# Recognizing the Exposed Strand of a HicB Antitoxin

An isoleucine on an exposed β-strand marks the middle of this site on a HicB family antitoxin, from a type II toxin-antitoxin system of Hyphomicrobiales. A 63-residue minibinder meets it twice, laying a helix against it and pairing a strand with its backbone.

Target: MIAMPHVYALVHEERGSFGISFPDFPGCISGGHTLDEAIRRGAKALNFHVAGMVEGGERLPTLRSLDELRADAEFVESLDGGDLALVKFGIPDRCRG

Starting binder: MPELEFDIPLPNPDRPPTRREIRRIYHNLAFPVIAEQDAEGAAVELERRGGRLRARVRPYPRQ

The isoleucine is target Ile29. The binder's helix also presents arginines to target Glu14 and Asp80, while its Tyr60 rests against the target helix bearing Phe48. Below, residues are the binder's unless assigned to the target. All structures and binding outcomes are computational estimates, and none has been measured.

## 1. Positions 28 and 40

The first design has leucine in place of Asn28, a helix residue hydrogen-bonded to target Arg15, and aspartate in place of Glu40, a strand residue touching target Ser30 and Lys44. The pair would seem to leave predicted affinity higher, and this design becomes the current lead.

Leu28 makes no lasting contact, while Asp40 keeps the backbone hydrogen bond to target Ser30 and the packing against target Lys44. Arg62 no longer lies near target Arg41, which may relieve repulsion, but neither mutation can be credited alone.

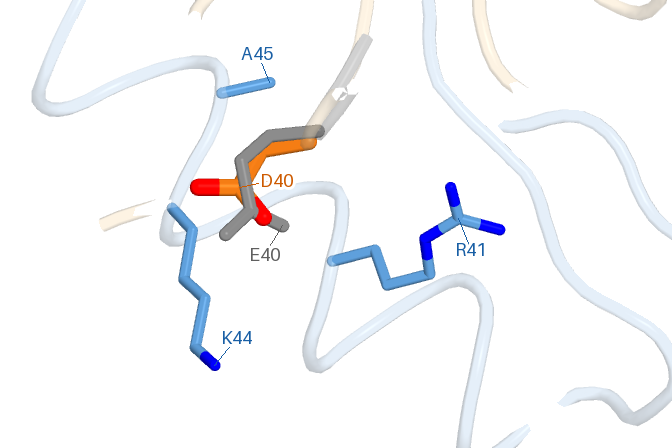
Aspartate (orange) in place of Glu40 (gray), with target Arg41, Lys44 and Ala45 in blue. Dashes in these pictures mark polar contacts in a single prediction; the text counts only contacts that most of the models share.

## 2. Positions 23 and 42

Serine in place of Arg23 accompanies asparagine in place of Ala42. The arginine touches target His12 and forms salt bridges with target Glu14 and Asp80; the alanine pairs backbones with target Ile29. In comparison to the current lead, this binder shows a large loss of predicted affinity.

No reliable pose emerges. Lost salt bridges or a crowded strand could be responsible.

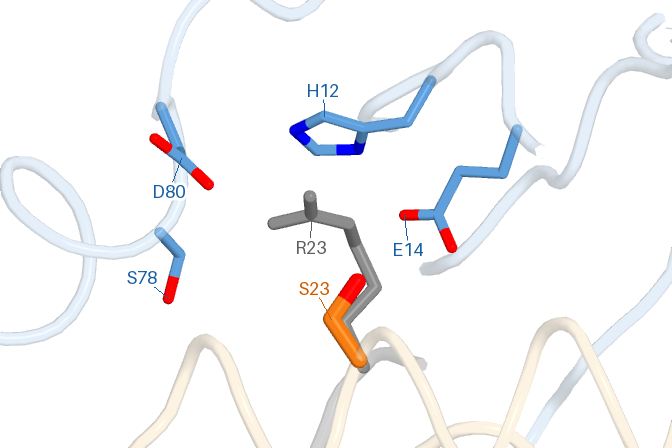
Serine in place of Arg23, overlaid on the earlier pose, with target His12, Glu14 and Asp80.

## 3. Positions 20 and 40

Tryptophan in place of Arg20, a salt-bridge partner of target Asp80, comes with glutamate in place of Asp40, beside target Lys44. Compared with the current lead, the pair is predicted to reduce affinity sharply.

Trp20 lies against target Glu77 and Ser78, Arg23 loses both salt bridges, and Arg62 again approaches target Arg41. Poorer charge pairing probably outweighs the new packing.

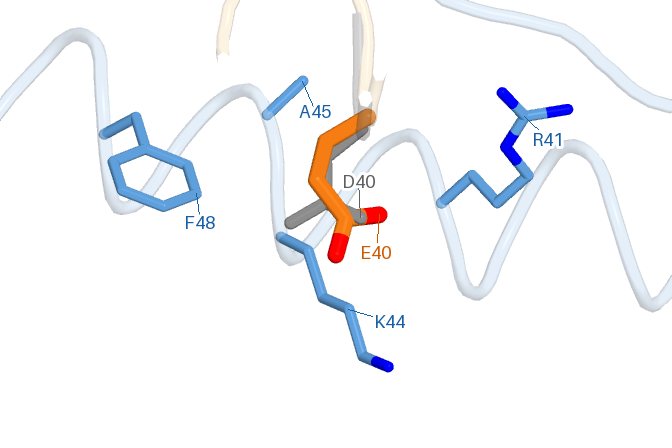
Glutamate in place of Asp40, with target Arg41, Lys44 and Phe48.

## 4. Positions 44 and 60

This design carries histidine in place of Val44, which pairs backbones with target Gly27, and lysine in place of Tyr60, which touches target Cys28, Ala45, Phe48 and His49. Relative to the current lead, the mutations seem to strongly disfavor modelled complex formation.

The binder cannot be placed with confidence. One or both positions may tolerate strongly polar side chains poorly.

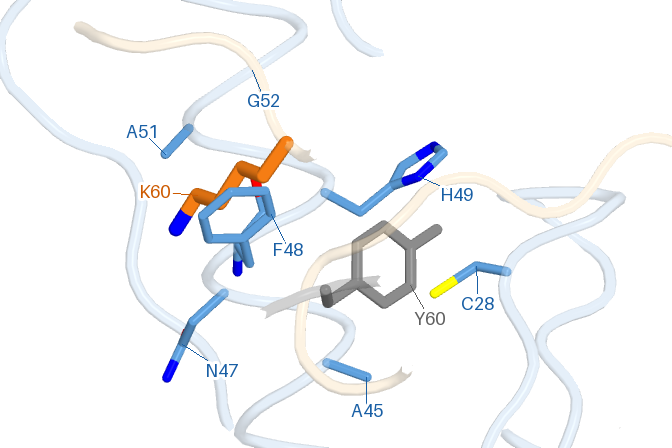
Lysine in place of Tyr60, overlaid on the earlier pose, with target Cys28, Ala45, Phe48 and His49.

## 5. Positions 39 and 40

Tyrosine in place of Ala39 joins tryptophan in place of Asp40, where a loop enters the pairing strand. The old residues hydrogen-bond through their backbones to target Arg41 and Ser30, respectively. It would seem that these mutations leave predicted affinity lower.

Both bonds survive, and Trp40 spreads over target Arg41, Lys44 and Phe48. However, Phe31 shifts from target Gly19 to target Ser17 and Gly32, suggesting that the added bulk displaces the helix.

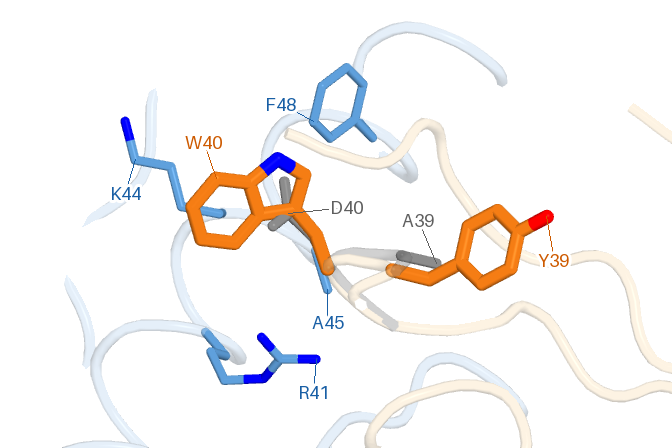
Tryptophan in place of Asp40 and tyrosine in place of Ala39, with target Arg41, Lys44 and Phe48.

## 6. Position 1

Tryptophan in place of Met1 alters a terminal residue with no persistent target contact. Against the current lead, this binder shows a loss of computed affinity.

Trp1 finds no steady partner either, and Tyr26 gains contact with target Gly27. The contacts do not explain the loss.

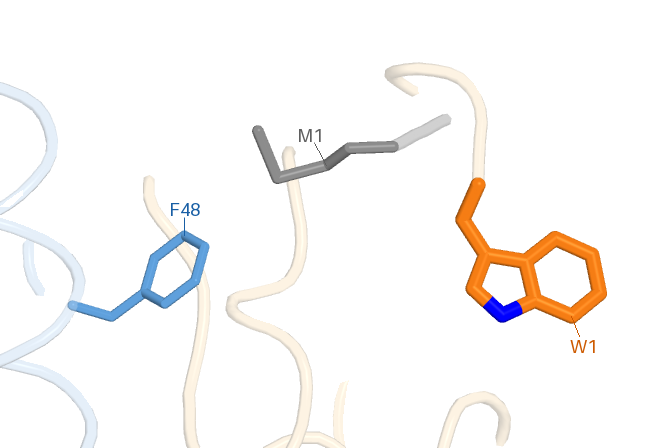
Tryptophan in place of Met1, with target Phe48.

## 7. Positions 34 and 61

Leucine in place of Ile34 comes with glutamate in place of Pro61. The helical isoleucine grazes target Ile29, Ser30 and Arg41; the loop proline rests on target Phe48. The pair is predicted to reduce affinity greatly compared with the current lead.

Leu34 reaches target Ser30, but Glu61 only brushes target Phe48, and His27 and Phe31 both leave target Gly19. Looser packing in both regions is a plausible cause.

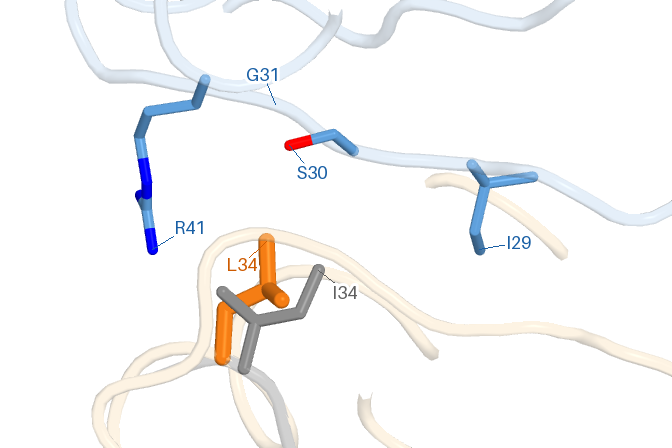
Leucine in place of Ile34, with target Ile29, Ser30, Gly31 and Arg41.

## 8. Position 27

Phenylalanine in place of His27 changes a helix residue lying over target Gly19. Relative to the current lead, the mutation seems to favor modelled complex formation, and it is carried forward.

Phe27 covers target Glu14, Gly19, Ile20 and Ile29. Glycine has no side chain and leaves a hollow on the sheet, which the larger, nonpolar ring probably fills better.

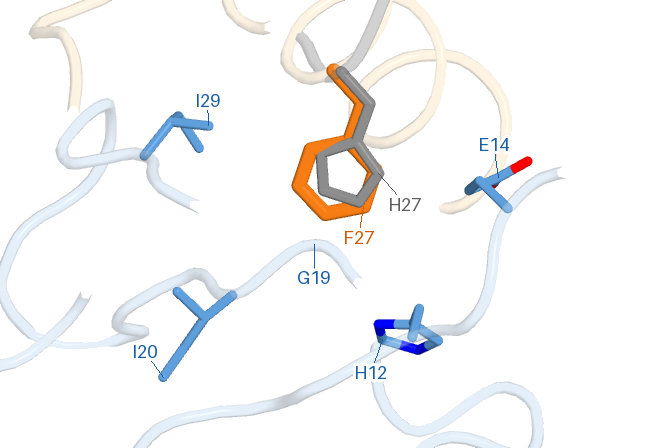
Phenylalanine in place of His27, with target Glu14, Gly19, Ile20 and Ile29.

## 9. Position 27

Arginine in place of Phe27 puts a positive charge where the ring spans target Glu14, Gly19, Ile20 and Ile29. This would seem to leave predicted affinity far lower.

Arg27 touches target His12 and forms a salt bridge with target Glu14, but the ring's packing is gone, and Arg23 and Arg24 each lose a salt bridge. The hollow apparently prefers a nonpolar occupant despite its acidic rim.

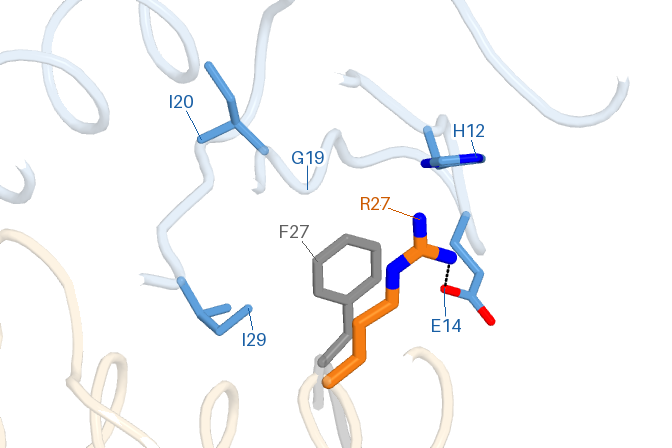
Arginine in place of Phe27, with target His12, Glu14, Gly19 and Ile29.

## 10. Position 41

Phenylalanine in place of Gly41 adds a ring to a strand residue that only skims target Ile29, Ser30 and Ala45. In comparison to the current lead, the binder shows a large loss of predicted affinity.

No dependable pose is found. The glycine's small size probably lets the two strands approach closely enough to pair.

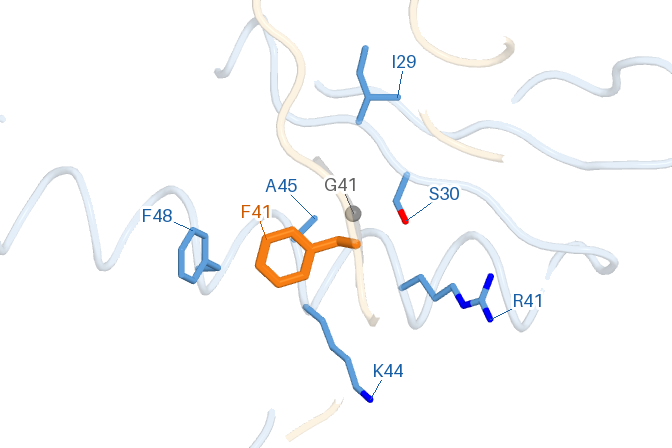
Phenylalanine in place of Gly41, with target Ile29, Ser30 and Ala45.

## 11. Positions 32 and 34

The helix receives lysine in place of Pro32, which has no stable target contact, and methionine in place of Ile34, which grazes target Ile29, Ser30 and Arg41. Together they are predicted to enhance affinity, and both enter the current lead.

Lys32 gains no partner. Met34 settles against target Ser30, Phe27 reaches target His12, Phe31 reaches target Gly31, and Asp40 forms a salt bridge with target Arg41. Removing proline may regularize the helix, and flexible methionine may fit better, but the effects cannot be separated.

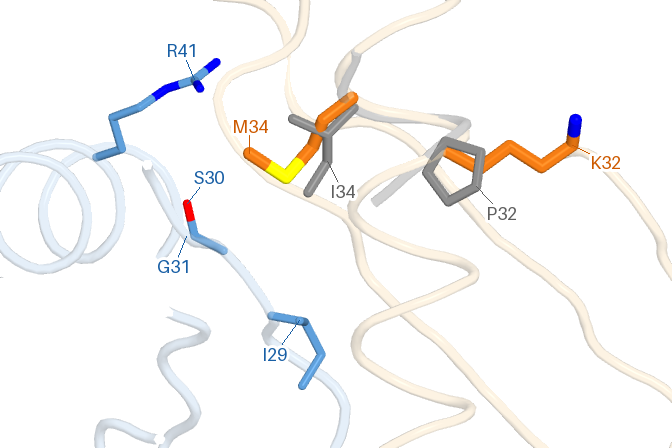
Methionine in place of Ile34 and lysine in place of Pro32, with target Ser30, Gly31 and Arg41.

## 12. Position 60

Valine in place of Tyr60 shortens a side chain that touches target Cys28, Ala45 and Phe48 and hydrogen-bonds to target His49. The mutation seems to leave modelled complex formation about the same, and the current lead keeps tyrosine.

Val60 retains only target Ala45 and Phe48, suggesting that this nonpolar contact matters more than the ring or its hydrogen bond.

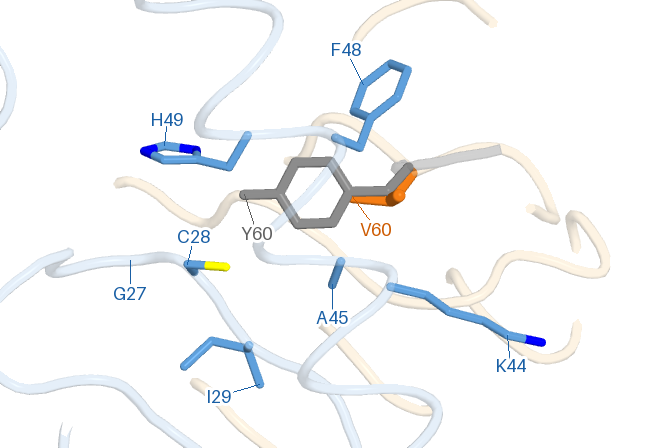
Valine in place of Tyr60, with target Cys28, Ala45, Phe48 and His49.

## 13. Positions 42 and 44

Leucine in place of Ala42 and glutamate in place of Val44 change the residues that pair with target Ile29 and Gly27. The valine also leans on target Ile29. It would seem that the mutations leave predicted affinity much lower.

The pose is uncertain. Leucine may crowd the strand, or glutamate may bury a charge against nonpolar surface.

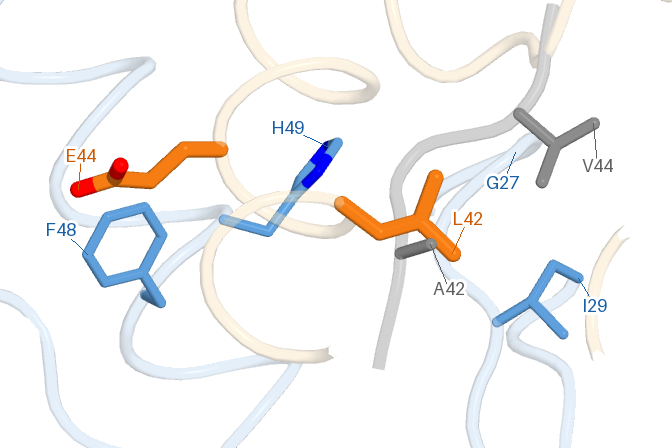
Leucine in place of Ala42 and glutamate in place of Val44, overlaid on the earlier pose, with target Gly27 and Ile29.

## 14. Positions 23 and 61

This design has histidine in place of Arg23, which engages target His12 and Asp80, and methionine in place of Pro61, which rests on target Phe48. Beside the current lead, it shows a loss of expected affinity.

His23 touches target Ser78 and forms no salt bridge, while Met61 scarcely reaches target Phe48. Either change could account for the decline.

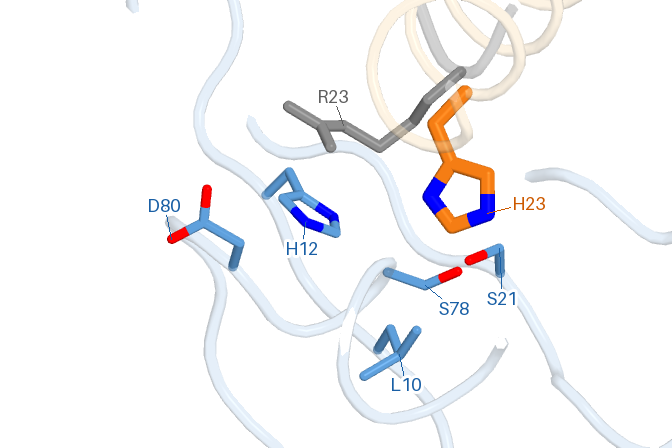
Histidine in place of Arg23, with target His12, Ser78 and Asp80.

## 15. Positions 30 and 44

Arginine in place of Ala30 and methionine in place of Val44 enlarge two residues that meet target Ile29, from helix and strand respectively. Compared with the current lead, they are predicted to reduce affinity severely.

Met44 keeps the valine's contacts. Arg30 hydrogen-bonds to the target backbone at Ile20 and Ser30, but Phe27 loses target His12, Ile20 and Ile29. The arginine probably pushes the ring from its hollow.

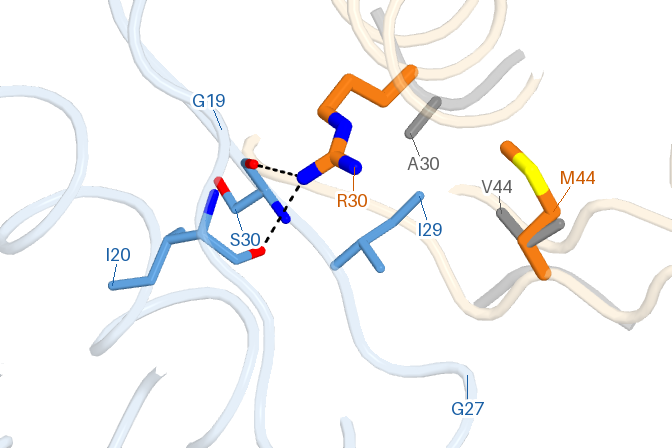
Arginine in place of Ala30 and methionine in place of Val44, with target Ile20, Ile29 and Ser30.

## 16. Positions 19 and 39

Glutamate in place of Arg19, a salt-bridge partner of target Glu77, accompanies leucine in place of Ala39, whose backbone bonds to target Arg41. Relative to the current lead, the pair seems to heavily disfavor modelled complex formation.

Glu19 sits near target Glu74, Leu39 loses the backbone bond, and Phe27 and Phe31 shed contacts with the target sheet. Charge repulsion and a disturbed loop may both contribute.

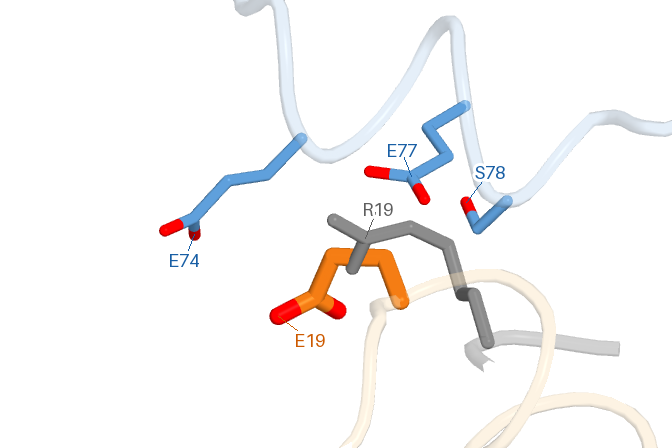
Glutamate in place of Arg19, with target Glu74, Glu77 and Ser78.

## 17. Positions 41 and 42

Phenylalanine stands in place of both Gly41, which skims target Ile29, Ser30 and Ala45, and Ala42, the backbone partner of target Ile29. The two rings would seem to leave predicted affinity far lower.

No trustworthy pose results. Crowding is likely, since phenylalanine at position 41 alone gives a similar outcome.

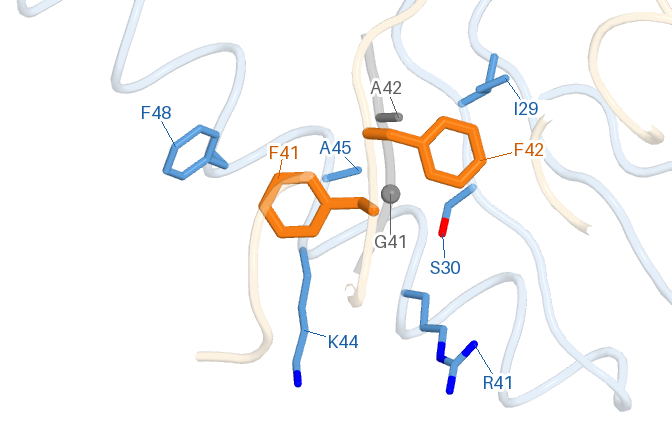
Phenylalanines in place of Gly41 and Ala42, with target Ile29, Ser30, Ala45 and Phe48.

## What the target asks of a binder

Design 11 is the best overall, with a confidently modelled interface and far better predicted binding than the start. It carries Phe27, Leu28, Lys32, Met34 and Asp40.

Final binder: MPELEFDIPLPNPDRPPTRREIRRIYFLLAFKVMAEQDADGAAVELERRGGRLRARVRPYPRQ

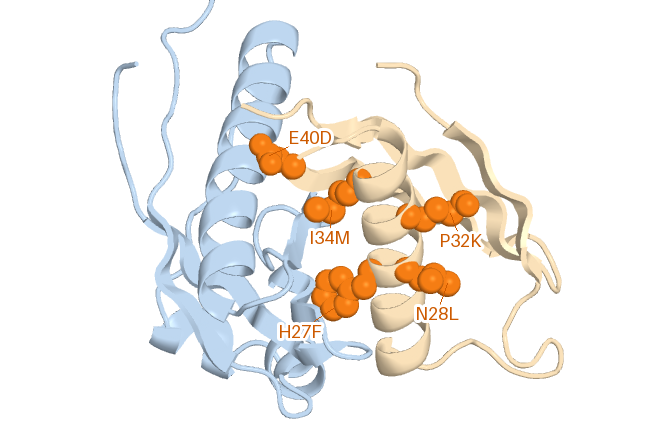
The final complex, with the target pale blue, the binder pale orange and the side chains that differ from the start as orange spheres.

On the helix, the predictions favor a nonpolar aromatic ring at position 27, over target Gly19 and Ile29, flanked by a small Ala30 and by Phe31. Methionine at 34 is favored together with lysine at 32, as is aspartate at 40 together with leucine at 28. Arginines at 19, 20, 23 and 24 complement the target's acidic residues. Every design replacing one of the first three fares worse, though always alongside another mutation.

Along the pairing strand, the predictions favor backbone hydrogen bonds from positions 39, 40, 42 and 44, with glycine at 41 and, less certainly, alanines at 39 and 42 and valine at 44. Tyrosine or valine at 60 serves to cover target Phe48, beside Pro61. The predictions disfavor bulk at the strand junction, arginine in the central hollow and acid facing the target's acidic patch, and they give no reward for new contacts that come at the cost of the helix's aromatic packing.